# Fitting an antibody Fv to a valine–tRNA ligase domain

This site posed a mixed chemical problem: methionines, leucines and aromatic rings lay beside lysines and exposed loop backbone, so a binder had to cover greasy surface without stranding polar groups. The target was the GST C-terminal domain of valine–tRNA ligase from *Takifugu rubripes*. Every structure and binding effect here was computed rather than measured.

Target sequence: NAKQQSQVWQWLSFADNELTPVSCAVVFPLMGMTGLDKKIQQNSRVELMRVLKVLDQALEPRTFLVGESITLADMAVAMAVLLPFKYVLEPSDRNVLMNVTRWFTTCINQPEFLKVLGKISLCEKMVPV

Starting Fv: VH: QVQLVQSGAEVKKPGSSVKVSCKASGGSLFGDVISWVRQAPGQGLEWMGSIFAFQRIANYAQKFQGRVTITADESTSTAYMELSSLRSEDTAVYYCARHDPYGYDHWGQGTLVTVSS VL: DIQMTQSPSSVSASVGDRVTITCRASQGIDKLLNWYQQKPGKAPKLLIYASSYLVSGVPSRFSGSGSGTDFTLTISSLQPEDFATYYCQQIYNQHTFGQGTKVEIK

The predicted pose of the binder on its target:
């Protein structure tokens, strides 16, 4: 319906404009895709956690971001945090982001995600820097 | 579990191009960074470039900038490396490898490319 | 470009010897350095990441150390299966391998 479709578009914008840039800013230097500047990387990590806590609060009463089933919103936002979950968010980080972690784990085990991504292992230890 | 399977050996003439494929079997490439590394006979390892397939963000070694293109096809879980303007010194085994944040933990079997007239 | 220089280029050693290989970066790379082992006709195998962290399943006789520009791989007691070529790799900015160190039977 129109309300749900508007919500989906809002989440797509959030993924593209708020999550993806900060996720890449944290992770790409650790993988040599961009150069490492420790201060910029540390500031990006703080911003990542802030954005993830906003997402965590939004997911507290919900299984999926829009409505009662998986939508494009879940797919886009999950892909935007994929790199942090694989490479940065250690168990201690995930323990303060329980709703996002539950939601992400649910998403990556859906057929739509398994087909594209295969099985995903969550970060145990971030590369030290 | 996941295997990286590369395309077969190729013989090319100078000035031509080669495109080597790297397919994930038993898994997917699109949550990972895929790197291409070559090794000329009797020589060391030489990084050519990497791609984060999901975002299609590639990073190339300066030496290969302008000659190499690295791409990915989401529908087939396949990464590609295309090297143009081939010279005899481009004769090498070309490897793809999966980069997790710890390093290159899975490597393809290698593809021999021979450049001769 | 960050250049990685390994020393020595080769070493001749006996089973049981302690072998030390060094890698020097042309600029600081923090701890973003990996070590690989390669046997003839095979793809390289990751041994150590982040300068000193041993990959699961790699024997404890392998160890790594270093930060900044100077890094070391040590094999505390060389075994027959350790005769191979070893490469360091920086991943601080782009990815650059050292030229390799061949460990041969004396």
């Amino acid at each position: 319906n129109a309300k749900q479709q508007s919500q989906v578009w809002q989440w797509l914008s959030f993924a593209d404009n708020e999550l993806t840039p900060v996720s890449c800013a944290v992770v790409f230097p650790l993988m040599g895709m961009t150069g490492l500047d420790k201060k910029i990387q540390q500031n990006s990590r703080v911003e990542l956690m802030r954005v993830l806590k906003v997402l965590d609060q939004a997911l507290e009463p919900r299984t999926f971001l829009v409505g009662e089933s998986i939508t494009l919103a879940d797919m886009a936002v999950a892909m935007a945090v994929l790199l942090p979950f694989k490479y940065v968010l250690e168990p201690s980080d995930r323990n303060v982001l329980m709703n996002v972690t539950r939601w992400f784990t649910t998403c990556i085990n859906q057929p739509e995600f398994l087909k594209v991504l295969g099985k995903i292992s969550l970060c145990e230890k971030m590369v030290p820097v | 579990q996941v295997q990286l399977v590369q395309s077969g050996a190729e013989v090319k003439k100078p000035g031509s191009s080669v495109k080597v494929s790297c397919k994930a079997s038993g898994g997917s490439l699109f949550g990972d960074v895929i790197s291409w590394v070559r090794q000329a006979p009797g020589q060391g390892l030489e990084w050519m470039g990497s791609i984060f397939a999901f975002q299609r963000i590639a990073n190339y070694a300066q030496k290969f900038q302008g000659r190499v293109t690295i791409t990915a096809d989401e529908s087939t879980s396949t990464a590609y490396m295309e090297l143009s303007s081939l010279r005899s010194e481009d004769t090498a085994v070309y490897y793809c490898a999966r980069h997790d944040p710890y390093g290159y933990d899975h490597w393809g079997q290698g593809t021999l490319v021979t450049v001769s007239s | 470009d960050i250049q990685m220089t390994q020393s020595p280029s080769s070493v001749s050693a006996s089973v049981g010897d302690r072998v030390t290989i060094t890698c020097r970066a042309s600029q600081g790379i923090d701890k973003l350095l990996n070590w690989y082992q390669q046997k003839p006709g095979k793809a390289p195998k990751l041994l150590i990441y982040a300068s000193s962290y041993l990959v699961s399943g790699v024997p404890s006789r392998f160890s790594g150390s270093g930060s900044g520009t100077d890094f070391t791989l040590t094999i505390s007691s060389l075994q027959p299966e350790d005769f191979a070529t070893y490469y360091c790799q920086q991943i601080y900015n782009q990815h650059t391998f050292g030229q390799g160190t061949k460990v041969e039977i004396k």

Numbering runs sequentially along each chain, not by an antibody scheme. Each variant was compared with its parent, the best design up to that point.

## CDR-H2 and CDR-L2

With heavy-chain Phe54Ser and Ala58Lys engineered in, the target was predicted to find the Fv an essentially unchanged partner. Phe54 had rested against target Met79, and Ala58 had grazed target Met33. Neither replacement held a steady contact, suggesting that the ring at 54 was dispensable here.

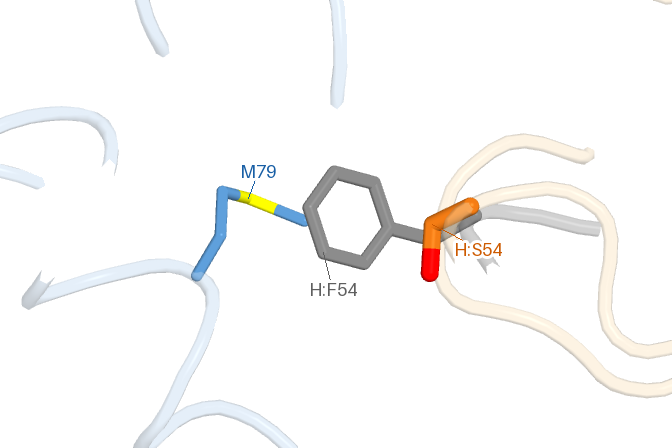
Heavy-chain Phe54Ser beside target Met79, with the old side chain gray, the new one orange and target residues blue. Only one of the repeated predictions is pictured each time, with dashes for its possible hydrogen bonds; the text follows the consensus of the predictions, so the two can differ.

Heavy-chain Phe54Val with light-chain Tyr53Trp was worth a look, and it left predicted binding about where it was. Valine still reached target Met79, while tryptophan covered target Lys125 and Pro128 as tyrosine had. Changing size found no new partners at either position.

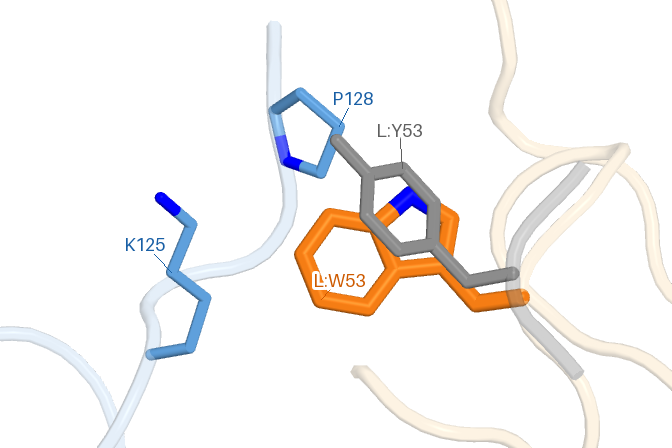
Light-chain Tyr53Trp with target Lys125 and Pro128.

## The light chain around target Leu36

Next, light-chain Tyr92Val was examined, and modelled binding was essentially unaffected. Tyr92 in CDR-L3 had leaned on target Leu36 and hydrogen-bonded to its backbone. The shorter valine only brushed that loop, so neither interaction appeared essential.

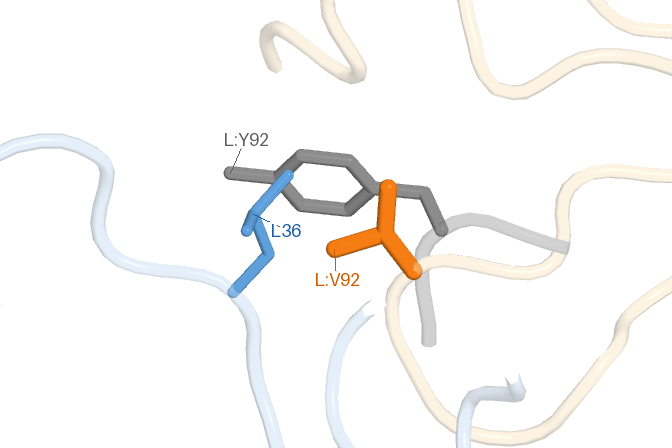
Light-chain Tyr92Val near target Leu36.

It seemed from the prediction that the light-chain Tyr92Leu variant bound about as strongly as the parent. Leucine preserved the nonpolar contact with target Leu36 but, lacking a hydroxyl, gave up the hydrogen bond.

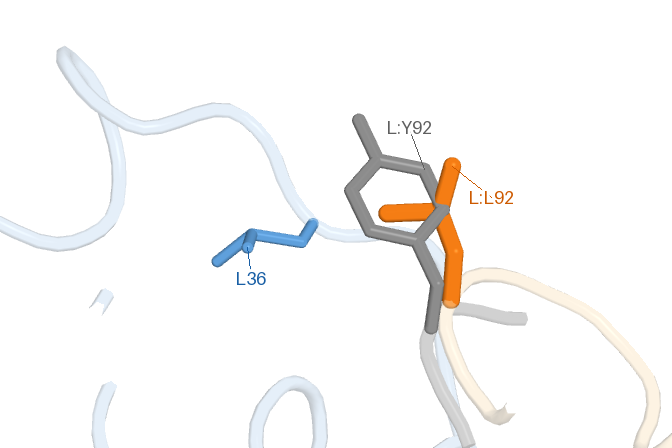
Light-chain Tyr92Leu near target Leu36.

The variant combining light-chain Asp30Val and Tyr92Trp was predicted to bind about as well as the parent. Tryptophan also lay against target Leu36 without the hydrogen bond. Valine in CDR-L1 lost the salt bridge to target Lys38 and found no steady partner. Exposed ion pairs often contribute little because water competes for both charges, which may have applied here.

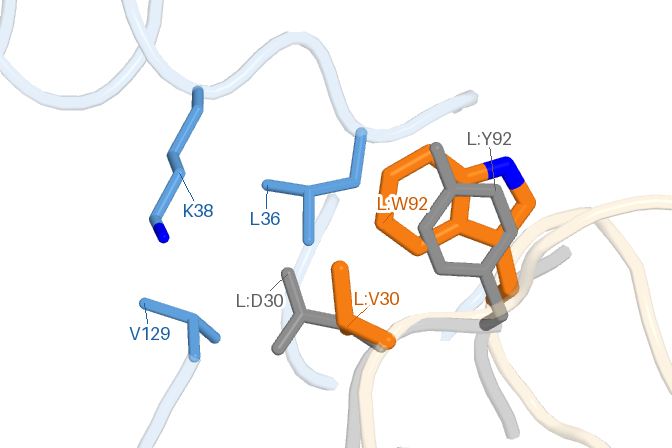
Light-chain Tyr92Trp and Asp30Val with target Leu36, Lys38 and Val129.

With light-chain Leu32Phe engineered in, the target was predicted to find the Fv a tighter partner. This CDR-L1 leucine had touched target Val129, whereas phenylalanine settled against target Leu30 and Leu36. Its broad ring probably filled the space beside those leucines better. Heavy-chain contacts with target Leu30 and Tyr87 also appeared, but had done so in the neutral variants too, making them a poor explanation. This variant became the parent.

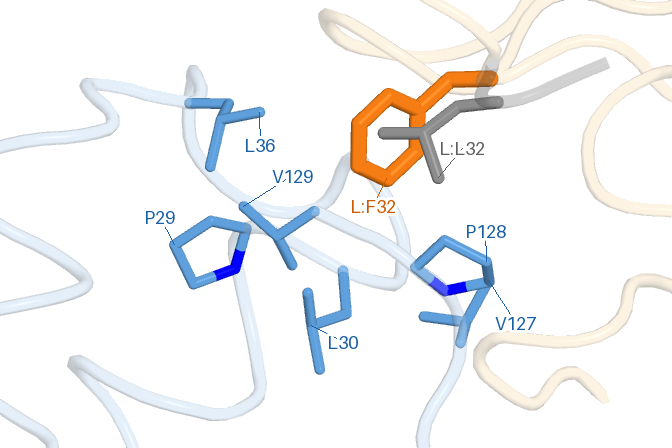
Light-chain Leu32Phe among target Leu30, Leu36 and Val129.

## The heavy-chain loops

Heavy-chain Pro101Lys merited a look, and it impaired predicted binding. Proline in CDR-H3 had nestled among target Leu30, Met31, Tyr87 and Val127, while lysine made no lasting contact. Nearby, heavy-chain His99 and Tyr102 lost hydrogen bonds to the target backbone. A flexible, charged residue probably suited this nonpolar patch poorly, and removing proline may have loosened the loop.

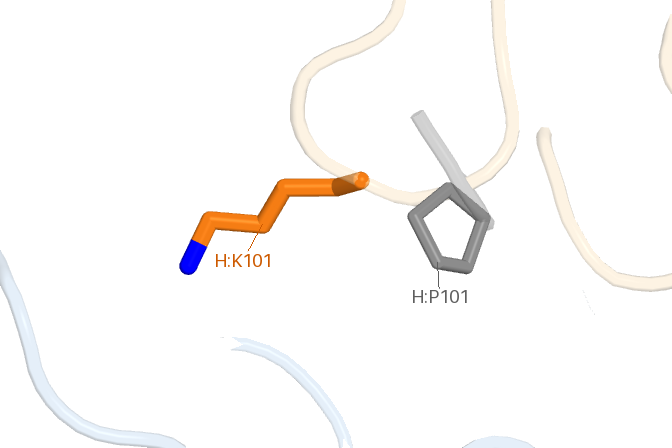
Heavy-chain Pro101Lys, with the parent laid onto the variant's pose.

Heavy-chain Phe52Tyr and Phe54Leu were examined together, and modelled binding was enhanced. Tyr52 retained the old ring's contacts with target Phe28 and Leu83. Leu54 kept target Met79 and added Leu117, which heavy-chain Phe30 stopped touching. Heavy-chain Asp32 also gained a hydrogen bond to target Tyr87. Branched leucine may have fitted between the helices better, but neither mutation was tested alone. Both were carried forward.

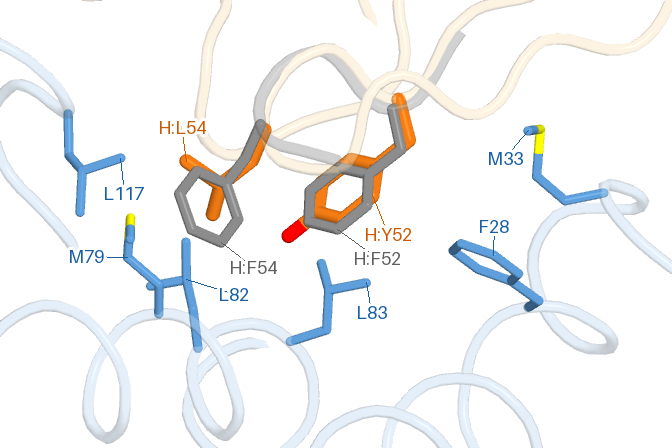
Heavy-chain Phe52Tyr and Phe54Leu with target Phe28, Met79, Leu83 and Leu117.

It seemed that the heavy-chain Tyr102Met variant bound about as strongly as its parent in the model. Tyrosine had rested on target Val127 and hydrogen-bonded to the backbone of target Lys125 and Val127. Methionine merely skimmed Val127, and the contacts did not explain why that loss cost so little.

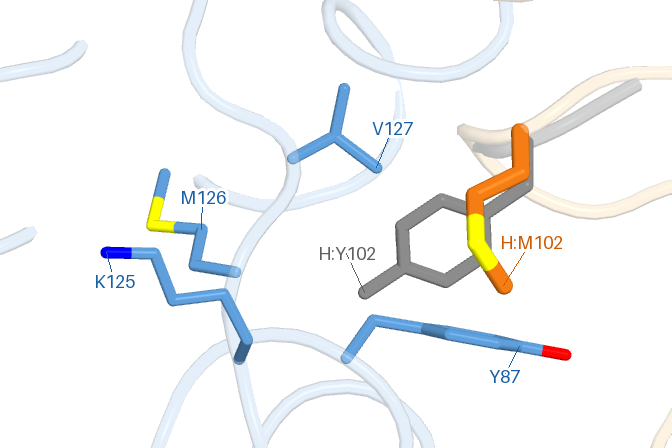
Heavy-chain Tyr102Met with target Tyr87, Lys125 and Val127.

The variant carrying heavy-chain Pro101Trp and light-chain Tyr53Phe was predicted to bind worse. Tryptophan kept all of proline's partners and added target Met126, while Phe53 shifted from target Pro128 to Val127. Those contacts alone did not account for the decline. Crowding or lost loop rigidity at 101 was plausible, although the missing hydroxyl at 53 could also have mattered.

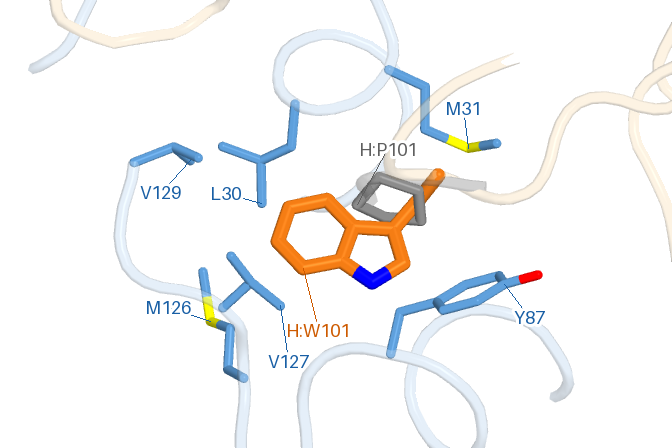
Heavy-chain Pro101Trp among target Leu30, Met31, Tyr87, Met126 and Val127.

With heavy-chain Asp32Asn engineered in, the target was expected to find the Fv much the same partner. The CDR-H1 aspartate had formed a salt bridge with target Lys86 and a hydrogen bond with target Tyr87. Neutral asparagine stayed only loosely near both, suggesting that the charge had brought little net benefit.

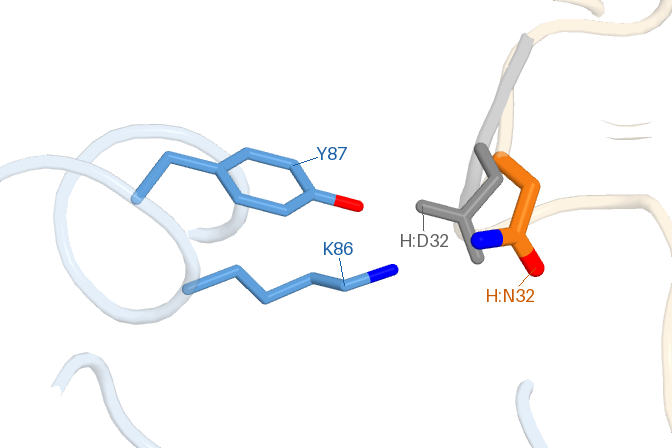
Heavy-chain Asp32Asn with target Lys86 and Tyr87.

## CDR-L3 along the target backbone

Light-chain Asn93Lys with Gln94Arg was worth a look, and it hardly moved predicted binding. Lys93 lay against target Gly35 as asparagine had, and Arg94 kept the backbone-to-backbone hydrogen bond with target Gly32. Such a bond needs no particular side chain, which probably helped the loop tolerate the added positive charge.

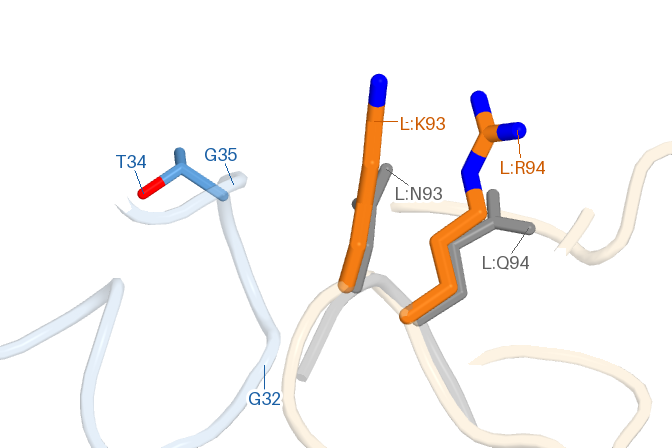
Light-chain Asn93Lys and Gln94Arg with target Gly32, Thr34 and Gly35.

## CDR-H1 and its neighbouring loops

Heavy-chain Asp32Tyr and Gln55Phe were examined as a pair, and computed binding was enhanced. Tyr32 surrendered the polar bonds to target Lys86 and Tyr87, making only glancing contact. In CDR-H2, Gln55 had hardly reached target Thr20 and Met79, whereas phenylalanine lay against Thr20 and Cys24. Covering that helical surface with a ring was a plausible source of the gain, but no variant isolated it. The pair joined the parent.

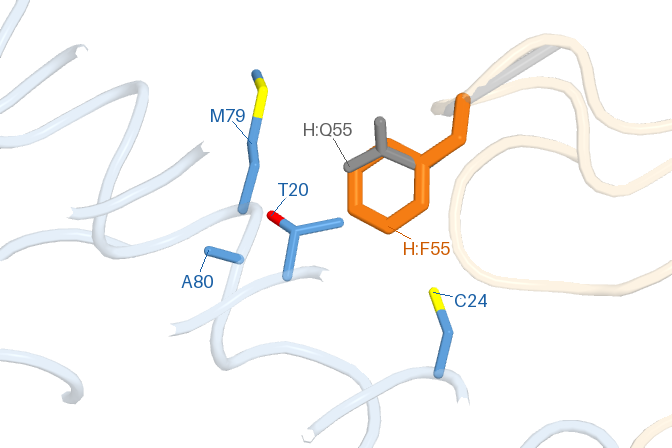
Heavy-chain Gln55Phe with target Thr20, Cys24, Met79 and Ala80.

It seemed from the prediction that the variant with heavy-chain Gly31Asp and Pro101Ser bound far less strongly than the parent. Asp31 replaced glycine's backbone hydrogen bond to target Lys86 with a salt bridge and touched target Leu117. Small, polar Ser101 kept only faint contact with proline's patch, and heavy-chain Tyr102 lost its hydrogen bond to target Lys125. Losing proline fitted the earlier declines, though replacing glycine might also have strained CDR-H1.

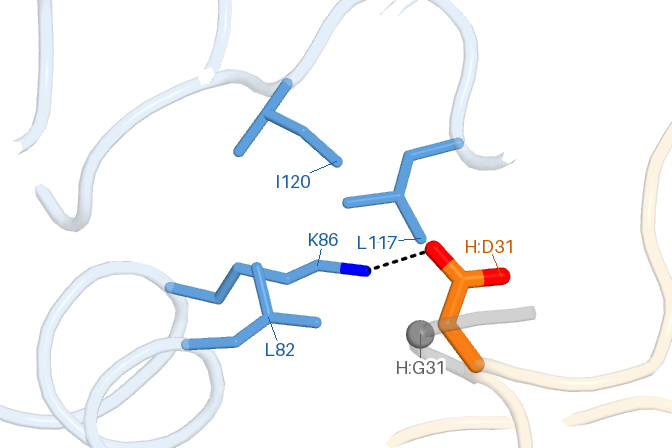
Heavy-chain Gly31Asp with target Leu82, Lys86, Leu117 and Ile120.

## The whole interface

The best design combined light-chain Leu32Phe with heavy-chain Asp32Tyr, Phe52Tyr, Phe54Leu and Gln55Phe. It was predicted to bind far better than the starting Fv, with a confidently modelled interface.

Final Fv: VH: QVQLVQSGAEVKKPGSSVKVSCKASGGSLFGYVISWVRQAPGQGLEWMGSIYALFRIANYAQKFQGRVTITADESTSTAYMELSSLRSEDTAVYYCARHDPYGYDHWGQGTLVTVSS VL: DIQMTQSPSSVSASVGDRVTITCRASQGIDKFLNWYQQKPGKAPKLLIYASSYLVSGVPSRFSGSGSGTDFTLTISSLQPEDFATYYCQQIYNQHTFGQGTKVEIK

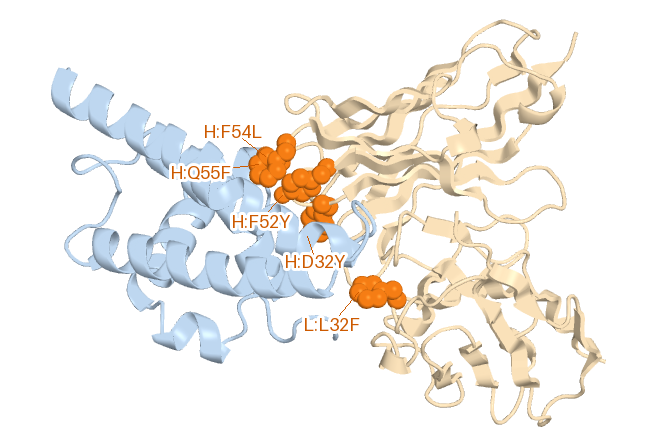
The whole final complex, with the target pale blue, the binder pale orange and side chains that differ from the start as orange spheres.

The predictions favored well-fitted nonpolar contact. That meant phenylalanine at light-chain 32 against target Leu30 and Leu36, and compact proline at heavy-chain 101 among target Leu30, Met31, Tyr87 and Val127. In CDR-H2 they favored, as a set, an aromatic at 52 against target Phe28 and Leu83, leucine at 54 against Met79 and Leu117, and phenylalanine at 55 against Thr20 and Cys24. Hydrogen bonds from light-chain 91, 94 and 95 to the backbone of target Met31 and Gly32 were present in both the starting and final designs.

Light-chain 92–94 and heavy-chain 102 tolerated the substitutions tried, and the salt bridges to target Lys38 and Lys86 appeared expendable. The main thing to avoid was replacing heavy-chain Pro101: every variant that did so, whether with a charged, bulky or small polar residue, had weaker predicted binding, although only lysine was tested alone.